# Designing a nanobody against a DsrE family protein

The target is a DsrE family protein from Candidatus Manganitrophaceae bacterium.

Target sequence: MKIGILMSTGPEHQNGHTVFALTEAFLATSHEVHLFLMDDGIFHIVKKNKIGIVAKLEKLLSKQMCVSICTQSAEKRGISESETLSGVQWLSQHTLARIVADSDRFLSFGT

Starting nanobody, numbered sequentially along the chain: QVQLQESGGGLVQAGGSLRLSCAASGTIYSNNRMGWYRQAPGKERELVASILNPLGIDYADSVKGRFTISRDNAKNTVYLQMNSLKPEDTAVYYCAVNGGLFPGFDEDNTYWGQGTQVTVSS

Folding the sequences together gives this model.
Amino acid sequence: MKIGILMSTGPEHQNGHTVFALTEAFLATSHEVHLFLMDDGIFHIVKKNKIGIVAKLEKLLSKQMCVSICTQSAEKRGISESETLSGVQWLSQHTLARIVADSDRFLSFGT
Amino acid sequence: QVQLQESGGGLVQAGGSLRLSCAASGTIYSNNRMGWYRQAPGKERELVASILNPLGIDYADSVKGRFTISRDNAKNTVYLQMNSLKPEDTAVYYCAVNGGLFPGFDEDNTYWGQGTQVTVSS
Repeated sequence: MKIGILMSTGPEHQNGHTVFALTEAFLATSHEVHLFLMDDGIFHIVKKNKIGIVAKLEKLLSKQMCVSICTQSAEKRGISESETLSGVQWLSQHTLARIVADSDRFLSFGT
Repeated sequence: QVQLQESGGGLVQAGGSLRLSCAASGTIYSNNRMGWYRQAPGKERELVASILNPLGIDYADSVKGRFTISRDNAKNTVYLQMNSLKPEDTAVYYCAVNGGLFPGFDEDNTYWGQGTQVTVSS
């Protein structure tokens, strides 16, 4: 299955643990995952923020997983591409709609 | 839309080498899977090698150790280095790019090149 995930909460929120655990389980059962990070969710893959899930995601990016961030969310927060995990795609909000449409299942983790 | 431009095919003696290139234009994401398929006369098209960014690489058993796939994301270009070529490698080689938002090859979202002929003489 193609599974889209939106996370809009930052690393201090327990959603990060849930999203990582679900992603790992989905990949272990041969599903494809696209994780789209928006708003404070982009801080999960900022290199300097060691409490995010960045170290865990690095091990998964070479397989059945895509990770992307909302360009507008990063620009609003002053985050440059060099500050984020390598291999993450910078996508517009219009691309989120395409991820939803292309997903067999779509999960959203917000406040 | 994605357009693919293949190059590097030709005629070579057995034991020789060729390097295929495929440049993709249009909307491509760094995590789109790229690869090479081949079709020999009278046979179905088969996967030769594929590469995901970062570095998920697959090879057909028949080419392992002889062929090397690589990718230049700045140029949206995938390469196939073919060494120790054998007459059974003779085929039309097709570049493939999955244009979807998920990492797998999806039949409805795969773009194909026109193909480049590789002929290995004995």

All structures and binding effects here are computational predictions, and none has been measured.

## CDR1 and CDR2

What does L55G do in the nanobody's CDR2? Computed binding is essentially unchanged. Neither leucine nor glycine makes steady contact with the target here, so there is little to gain or lose. The starting design remains the baseline for comparison.

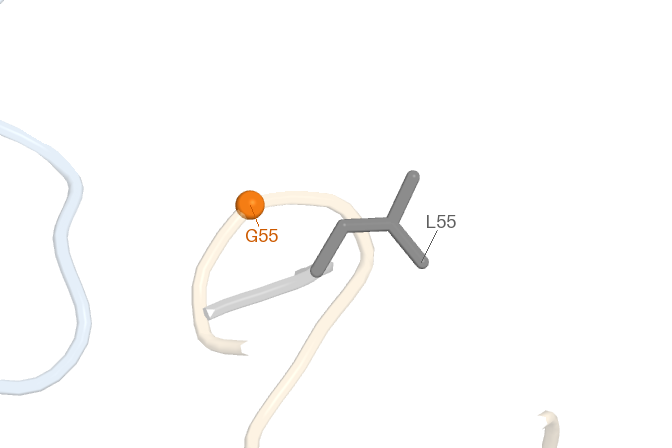
L55G with no target residue near enough to draw, in a scheme where old side chains are gray, new ones orange and target residues blue. Each close-up shows one of several predicted models, with close polar atoms joined by dashes; the text goes by what most predictions agree on, which may be fewer bonds.

How does N31T, in CDR1, compare? It is expected to bind about as well as the baseline. Asparagine rests against the target's C66 and Q89, whereas threonine lies against Q89 and L91 and hydrogen-bonds to Q89 through its backbone. The trade appears even, and N31 stays.

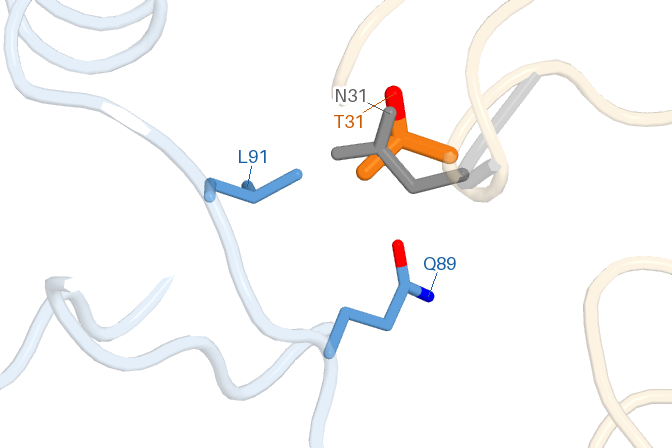
N31T by the target's Q89 and L91, with the old binder laid onto the new pose.

## CDR3 and its neighboring loops

What happens with D58Y/G99L/L101V/G104S? This candidate is predicted to strengthen binding and becomes the baseline. In CDR2, D58 had no steady contact, but tyrosine reaches the target's S62, K63 and Q64, hydrogen-bonding to the backbone of the last two.

In CDR3, L99 forms a backbone hydrogen bond to the target's R98. V101 keeps the backbone bond to the target's H34 and stays against helix residues R98 and I99, exchanging T95 for D102. S104 retains glycine's backbone bond to the target's E32 and adds one from its hydroxyl, a good partner for a carboxylate. Any of these could contribute.

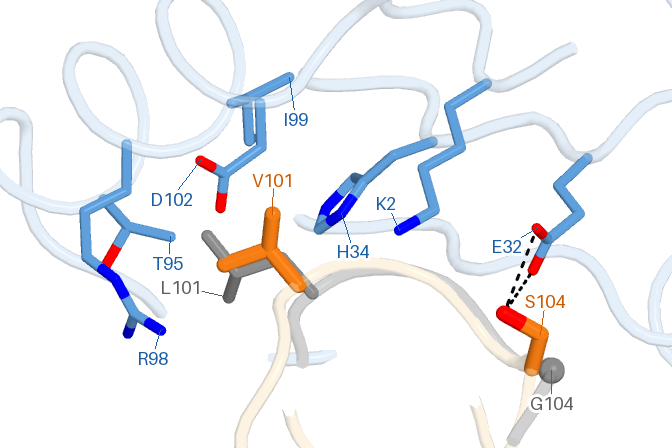
L101V and G104S with target residues including E32, H34, R98, I99 and D102.

What about N31T/G100F/P103R/D106S? Computed binding drops sharply, and the candidate is set aside. No reliable pose emerges, so only the old contacts offer clues. P103 sat against the target's E32, Q64, M65 and C66, where a long, charged arginine may fit poorly. Serine cannot replace the salt bridge from D106 to the target's K2, and phenylalanine adds bulk where G100 only grazed the target's R98.

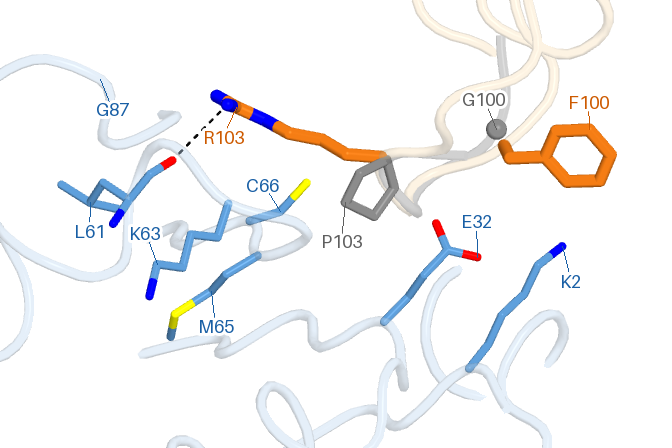
P103R and G100F with target residues including E32, K63, M65 and C66.

## The CDR1 and CDR2 side of the interface

How does Y29T/L55G fare? The pair is predicted to stabilize the complex, and both substitutions are carried forward. Position 29 has no steady contact before or after. L55, which in this baseline leans on the target's L61 and S86, gives way to a glycine that just brushes G87. Meanwhile, the nanobody's N31 gains a backbone hydrogen bond to the target's Q89. Smaller residues may let the loops settle, though L55G alone made no difference in the starting design.

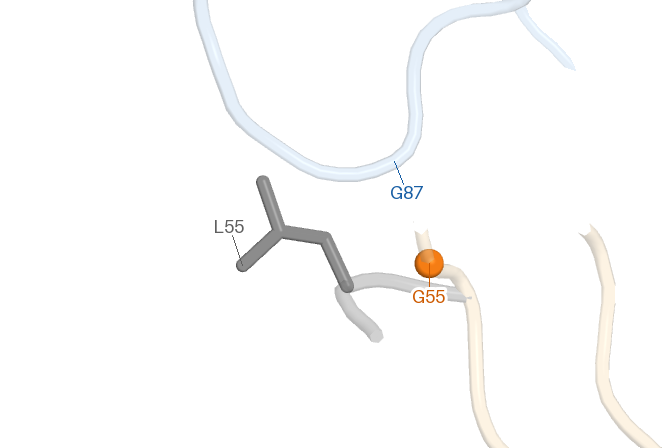
L55G near the target's G87, with the old binder laid onto the new pose.

## CDR2 and CDR3

What comes of P54A/Y58D/V101L/S104G, which includes three returns to starting residues? It is expected to be a weaker binder and is dropped. Position 54 stays out of steady contact, while D58 loses tyrosine's contact with the target's K63. L101 regains the target's T95 but gives up D102, and G104 lacks the hydroxyl that bonded to E32. The lost contacts may explain the result, but their shares cannot be separated.

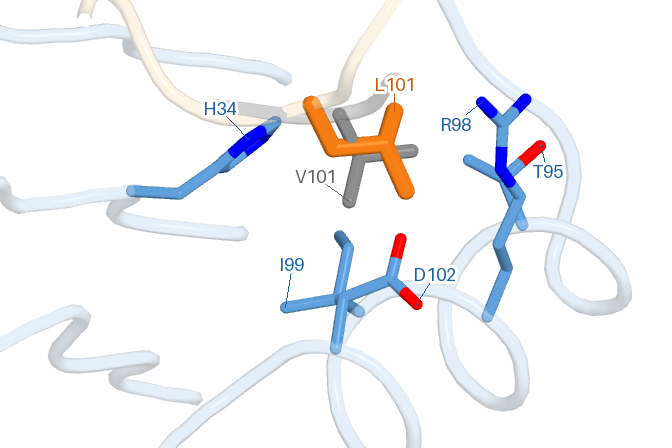
V101L among the target's H34, T95, R98, I99 and D102.

And P54F on its own? Computed binding goes down, so proline stays. Phenylalanine reaches the target's Q89, where proline had no steady contact, but the nanobody's N31 loses its backbone bond to that same residue. The ring may disturb the neighboring loop, or CDR2 may need proline's rigidity. An added contact can come at the expense of an existing one.

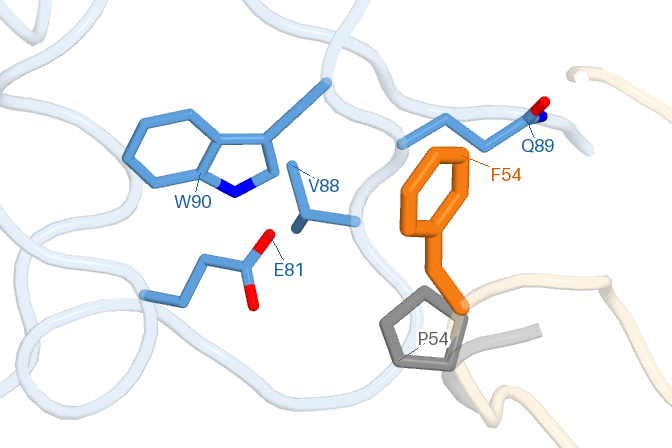
P54F near the target's E81, V88, Q89 and W90.

What is the effect of L99E in CDR3? It is predicted to destabilize the complex greatly and is rejected. The backbone bond to the target's R98 persists, but glutamate forms no salt bridge with that arginine, and the bond from the nanobody's N31 to the target's Q89 disappears. The contacts do not fully explain so large a loss. An unpaired charge may unsettle the loop.

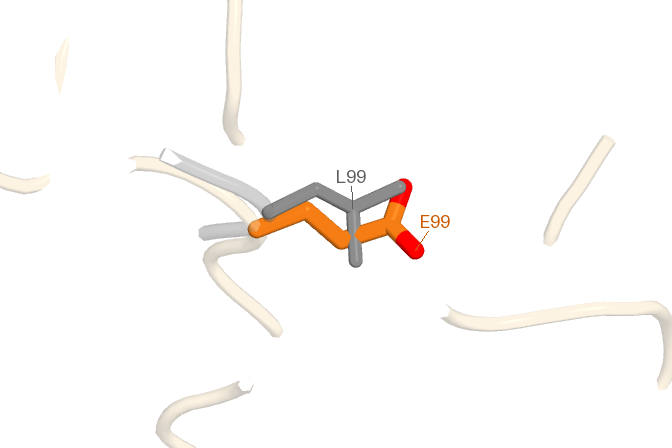
L99E, with no target residue close enough to be drawn.

## The middle of CDR3, together with CDR2

Where does P54F/Y58Q/F102L/P103L lead? It is expected to be a much weaker binder, with no dependable pose, and the baseline stands. The nanobody's F102 had nestled among the target's strand residues K2, I3, E32, V33 and H34, along with D102 and S103. Leucine is also hydrophobic but may not fill the space of a flat ring. The candidate also gives up the rigidity of both prolines and the tyrosine at the target's K63, so no single cause can be assigned.

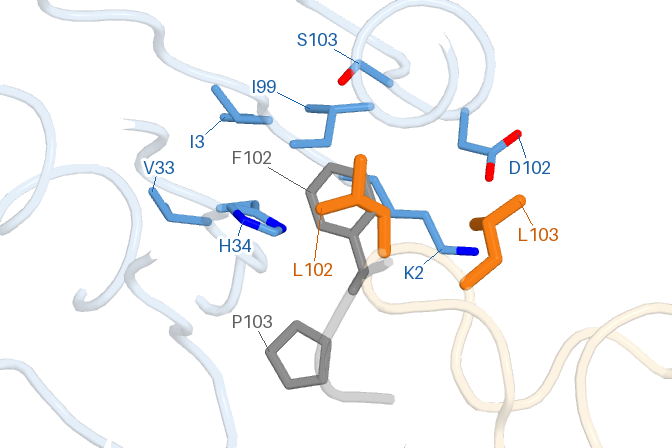
F102L and P103L laid onto the earlier design's pose, with target residues including K2, I3, V33, H34 and I99.

What does Y58E/V101S/P103Q/S104N do? Computed binding falls steeply, and none of it is kept. The placement is too uncertain to read new contacts. Polar side chains replace the valine against the target's helix and the proline against its E32 and K63 to C66, plausibly sacrificing both packing and loop shape. Whatever E58 might offer the target's K63, or N104 its E32, does not compensate.

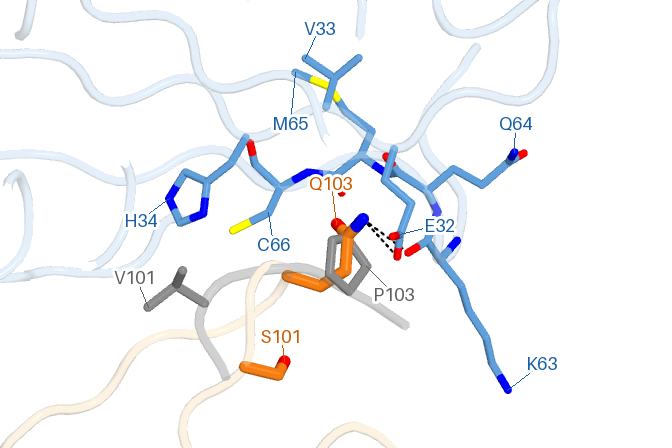
P103Q and V101S with target residues including E32, H34, Q64 and C66.

How about L52G/P54I/P103Y/S104R? This set is predicted to weaken binding severely and is discarded. It yields no trustworthy pose. Glycine removes the side chain that rested on the target's Q89, P54 is lost, and two bulky residues replace compact ones beside the target's E32. Every candidate that replaces P103 has lost its pose, which suggests a structural role, although each carries other substitutions too.

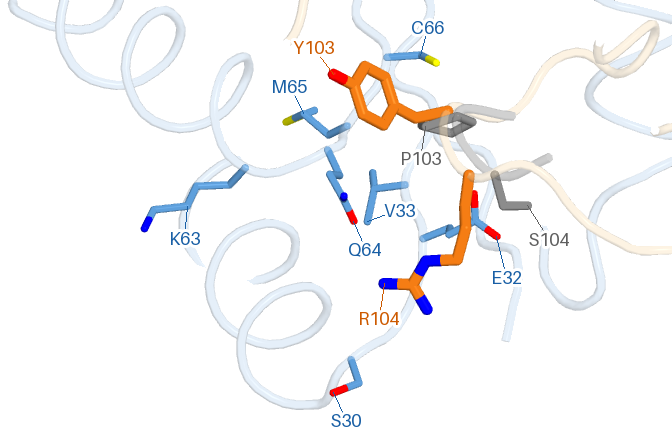
P103Y and S104R with target residues including E32, K63, Q64 and C66.

## CDR2 near the target's G87 and Q89

What changes with G56N? Computed binding goes up, and this candidate becomes the baseline. Glycine only skimmed the target's G87, whereas asparagine sits against it. Because G87 has no side chain, its exposed backbone may suit a small polar neighbor. The nanobody's F102 also gains contact with the target's G4, hinting at a closer overall fit.

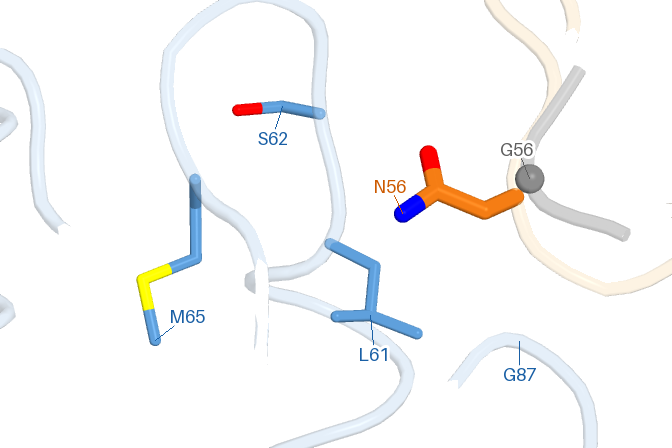
G56N near the target's L61, S62, M65 and G87.

What does L52G do alone? It is predicted to destabilize the complex, so leucine is retained. Contact from position 52 to the target's Q89 vanishes, and the nanobody's N31 now rests on Q89 without its backbone bond. Framework residue L47 also leaves the target's K63, and F102 leaves the target's G4. The leucine probably helps seat the nanobody as a whole.

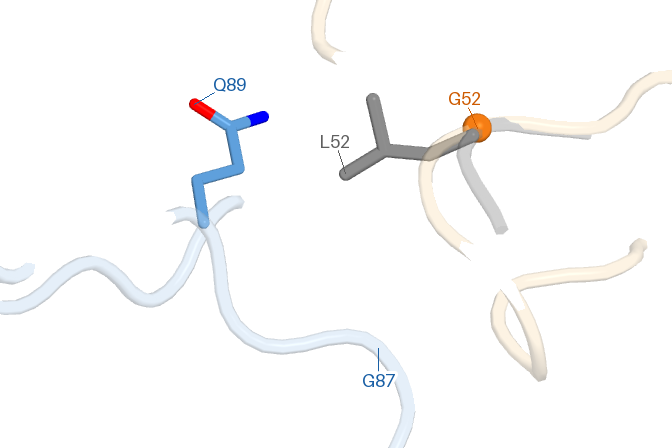
L52G beside the target's G87 and Q89.

## Across the three loops

How does T29S/N56G/V101L/S104G compare? It is expected to be a far weaker binder and goes no further. Position 29 still makes no steady contact. G56 merely grazes the target's G87, L101 trades the target's D102 for T95, and G104 loses the side-chain bond to E32. The nanobody's L47 also parts from the target's K63. Undoing G56N probably accounts for some of the loss, and the CDR3 reversals may add to it.

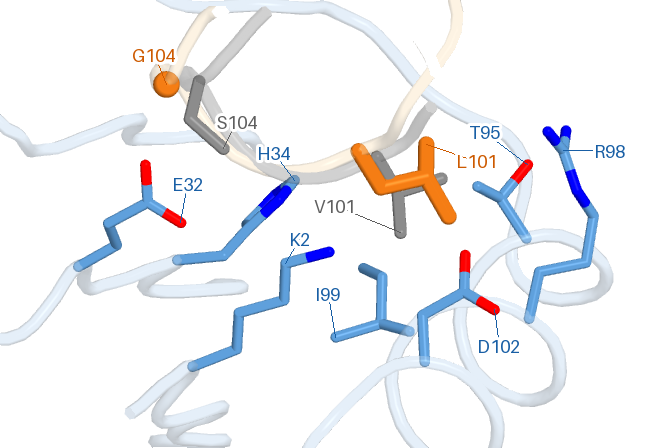
V101L and S104G with target residues including E32, H34, T95, R98 and D102.

What follows from N31D/G55N? The pair is predicted to weaken binding substantially, leaving the baseline in place. D31 still touches the target's L91 but loses the backbone bond to Q89, and a charge may be unwelcome beside that leucine. N55 gains firmer contact with the target's S86, yet the nanobody's N53 and N56 both leave G87, and L47 leaves K63. Either substitution could be responsible.

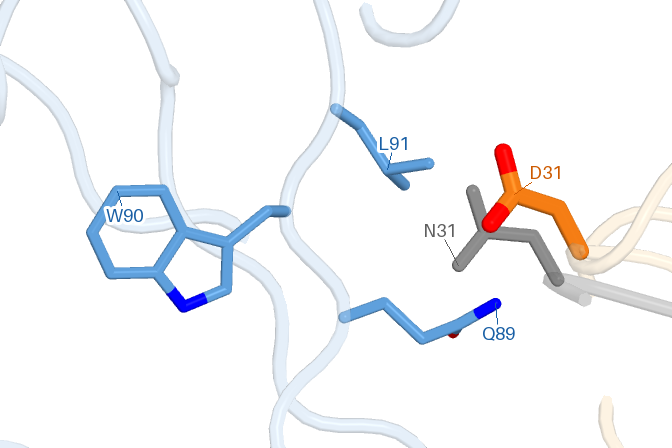
N31D by the target's Q89, W90 and L91.

What about L99M in CDR3? Computed binding stays about level, and L99 is kept. Methionine preserves the backbone bond to the target's R98, while contacts from the nanobody's L47 to the target's K63 and from F102 to G4 lapse at no evident cost. Set beside L99E, this suggests that the position tolerates a nonpolar side chain far better than an acidic one.

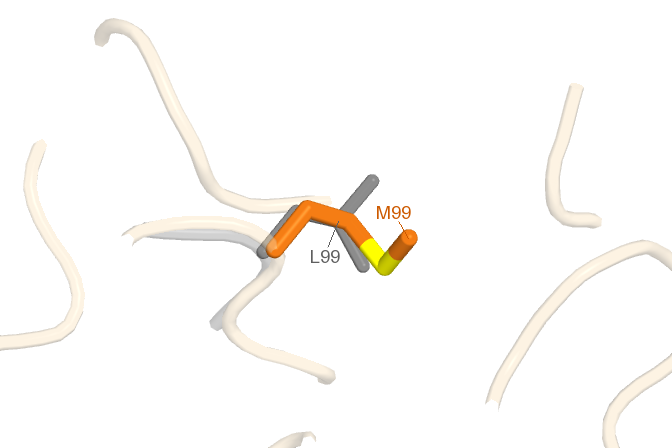
L99M, with no target residue within drawing distance.

What results from N31Q/L52F/G55N/S104R? Computed binding goes down, and the candidate is not adopted. Q31 keeps asparagine's contacts, F52 extends from the target's Q89 to G87 and V88, and N55 and N53 form hydrogen bonds with S86. However, N53 and N56 no longer rest on the target's G87, nor L47 on K63. R104 keeps the backbone bond to the target's E32 and lies against it, but replaces serine's side-chain bond with no salt bridge. Both G55N candidates lose the G87 packing, suggesting that asparagine at 55 pulls CDR2 out of place.

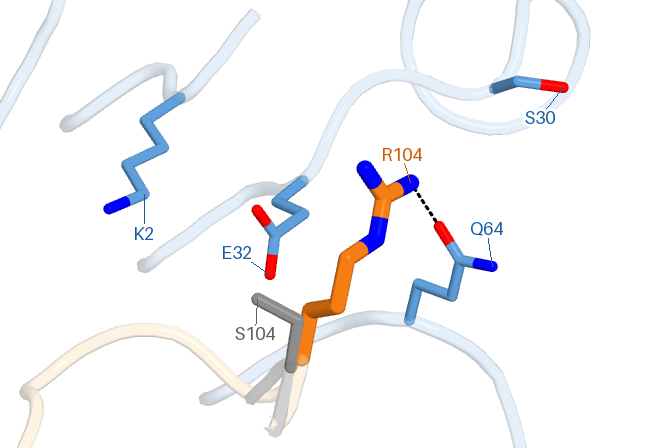
S104R near the target's K2, S30, E32 and Q64.

## The whole interface

The best design carries Y29T/L55G/G56N/D58Y/G99L/L101V/G104S. It is expected to be a much stronger binder than the starting nanobody, and its modelled interface is moderately confident.

Final sequence: QVQLQESGGGLVQAGGSLRLSCAASGTITSNNRMGWYRQAPGKERELVASILNPGNIYYADSVKGRFTISRDNAKNTVYLQMNSLKPEDTAVYYCAVNLGVFPSFDEDNTYWGQGTQVTVSS

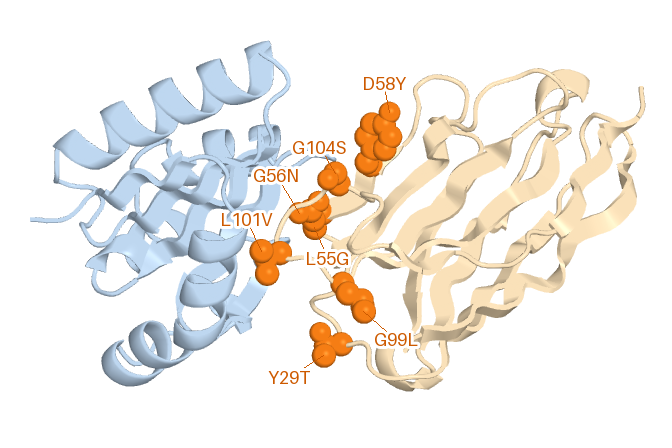
The final complex, with the target pale blue, the nanobody pale orange and side chains that differ from the start as orange spheres.

## What this target wants from a binder

The predictions favor a CDR3 that pairs backbone hydrogen bonds with close packing. Backbone at nanobody positions 99, 101 and 104 bonds to the target's R98, H34 and E32, respectively. The favored side chains are leucine or methionine at 99, a compact valine at 101 against the helix, an aromatic F102 against the strands and a rigid P103. S104 offers a hydroxyl to the target's E32, and D106 an acid to its K2. Apart from position 99, these preferences rest on contacts and combined substitutions.

In the other loops, the predictions favor a neutral residue at 31 that bonds through its backbone to the target's Q89, with L52 resting on the same glutamine. N53 bonds to the backbone of the target's G87 and V88, N56 packs against G87, and P54 and G55 may shape the turn between them. Y58 supplies a ring against the target's K63.

The predictions argue most directly against glutamate at 99, phenylalanine at 54 and glycine at 52 or 56. With less certainty, they discourage replacing F102 or P103, or placing aspartate at 31 or asparagine at 55. They favor added contacts that leave the existing ones to the target's E32, G87 and Q89 intact.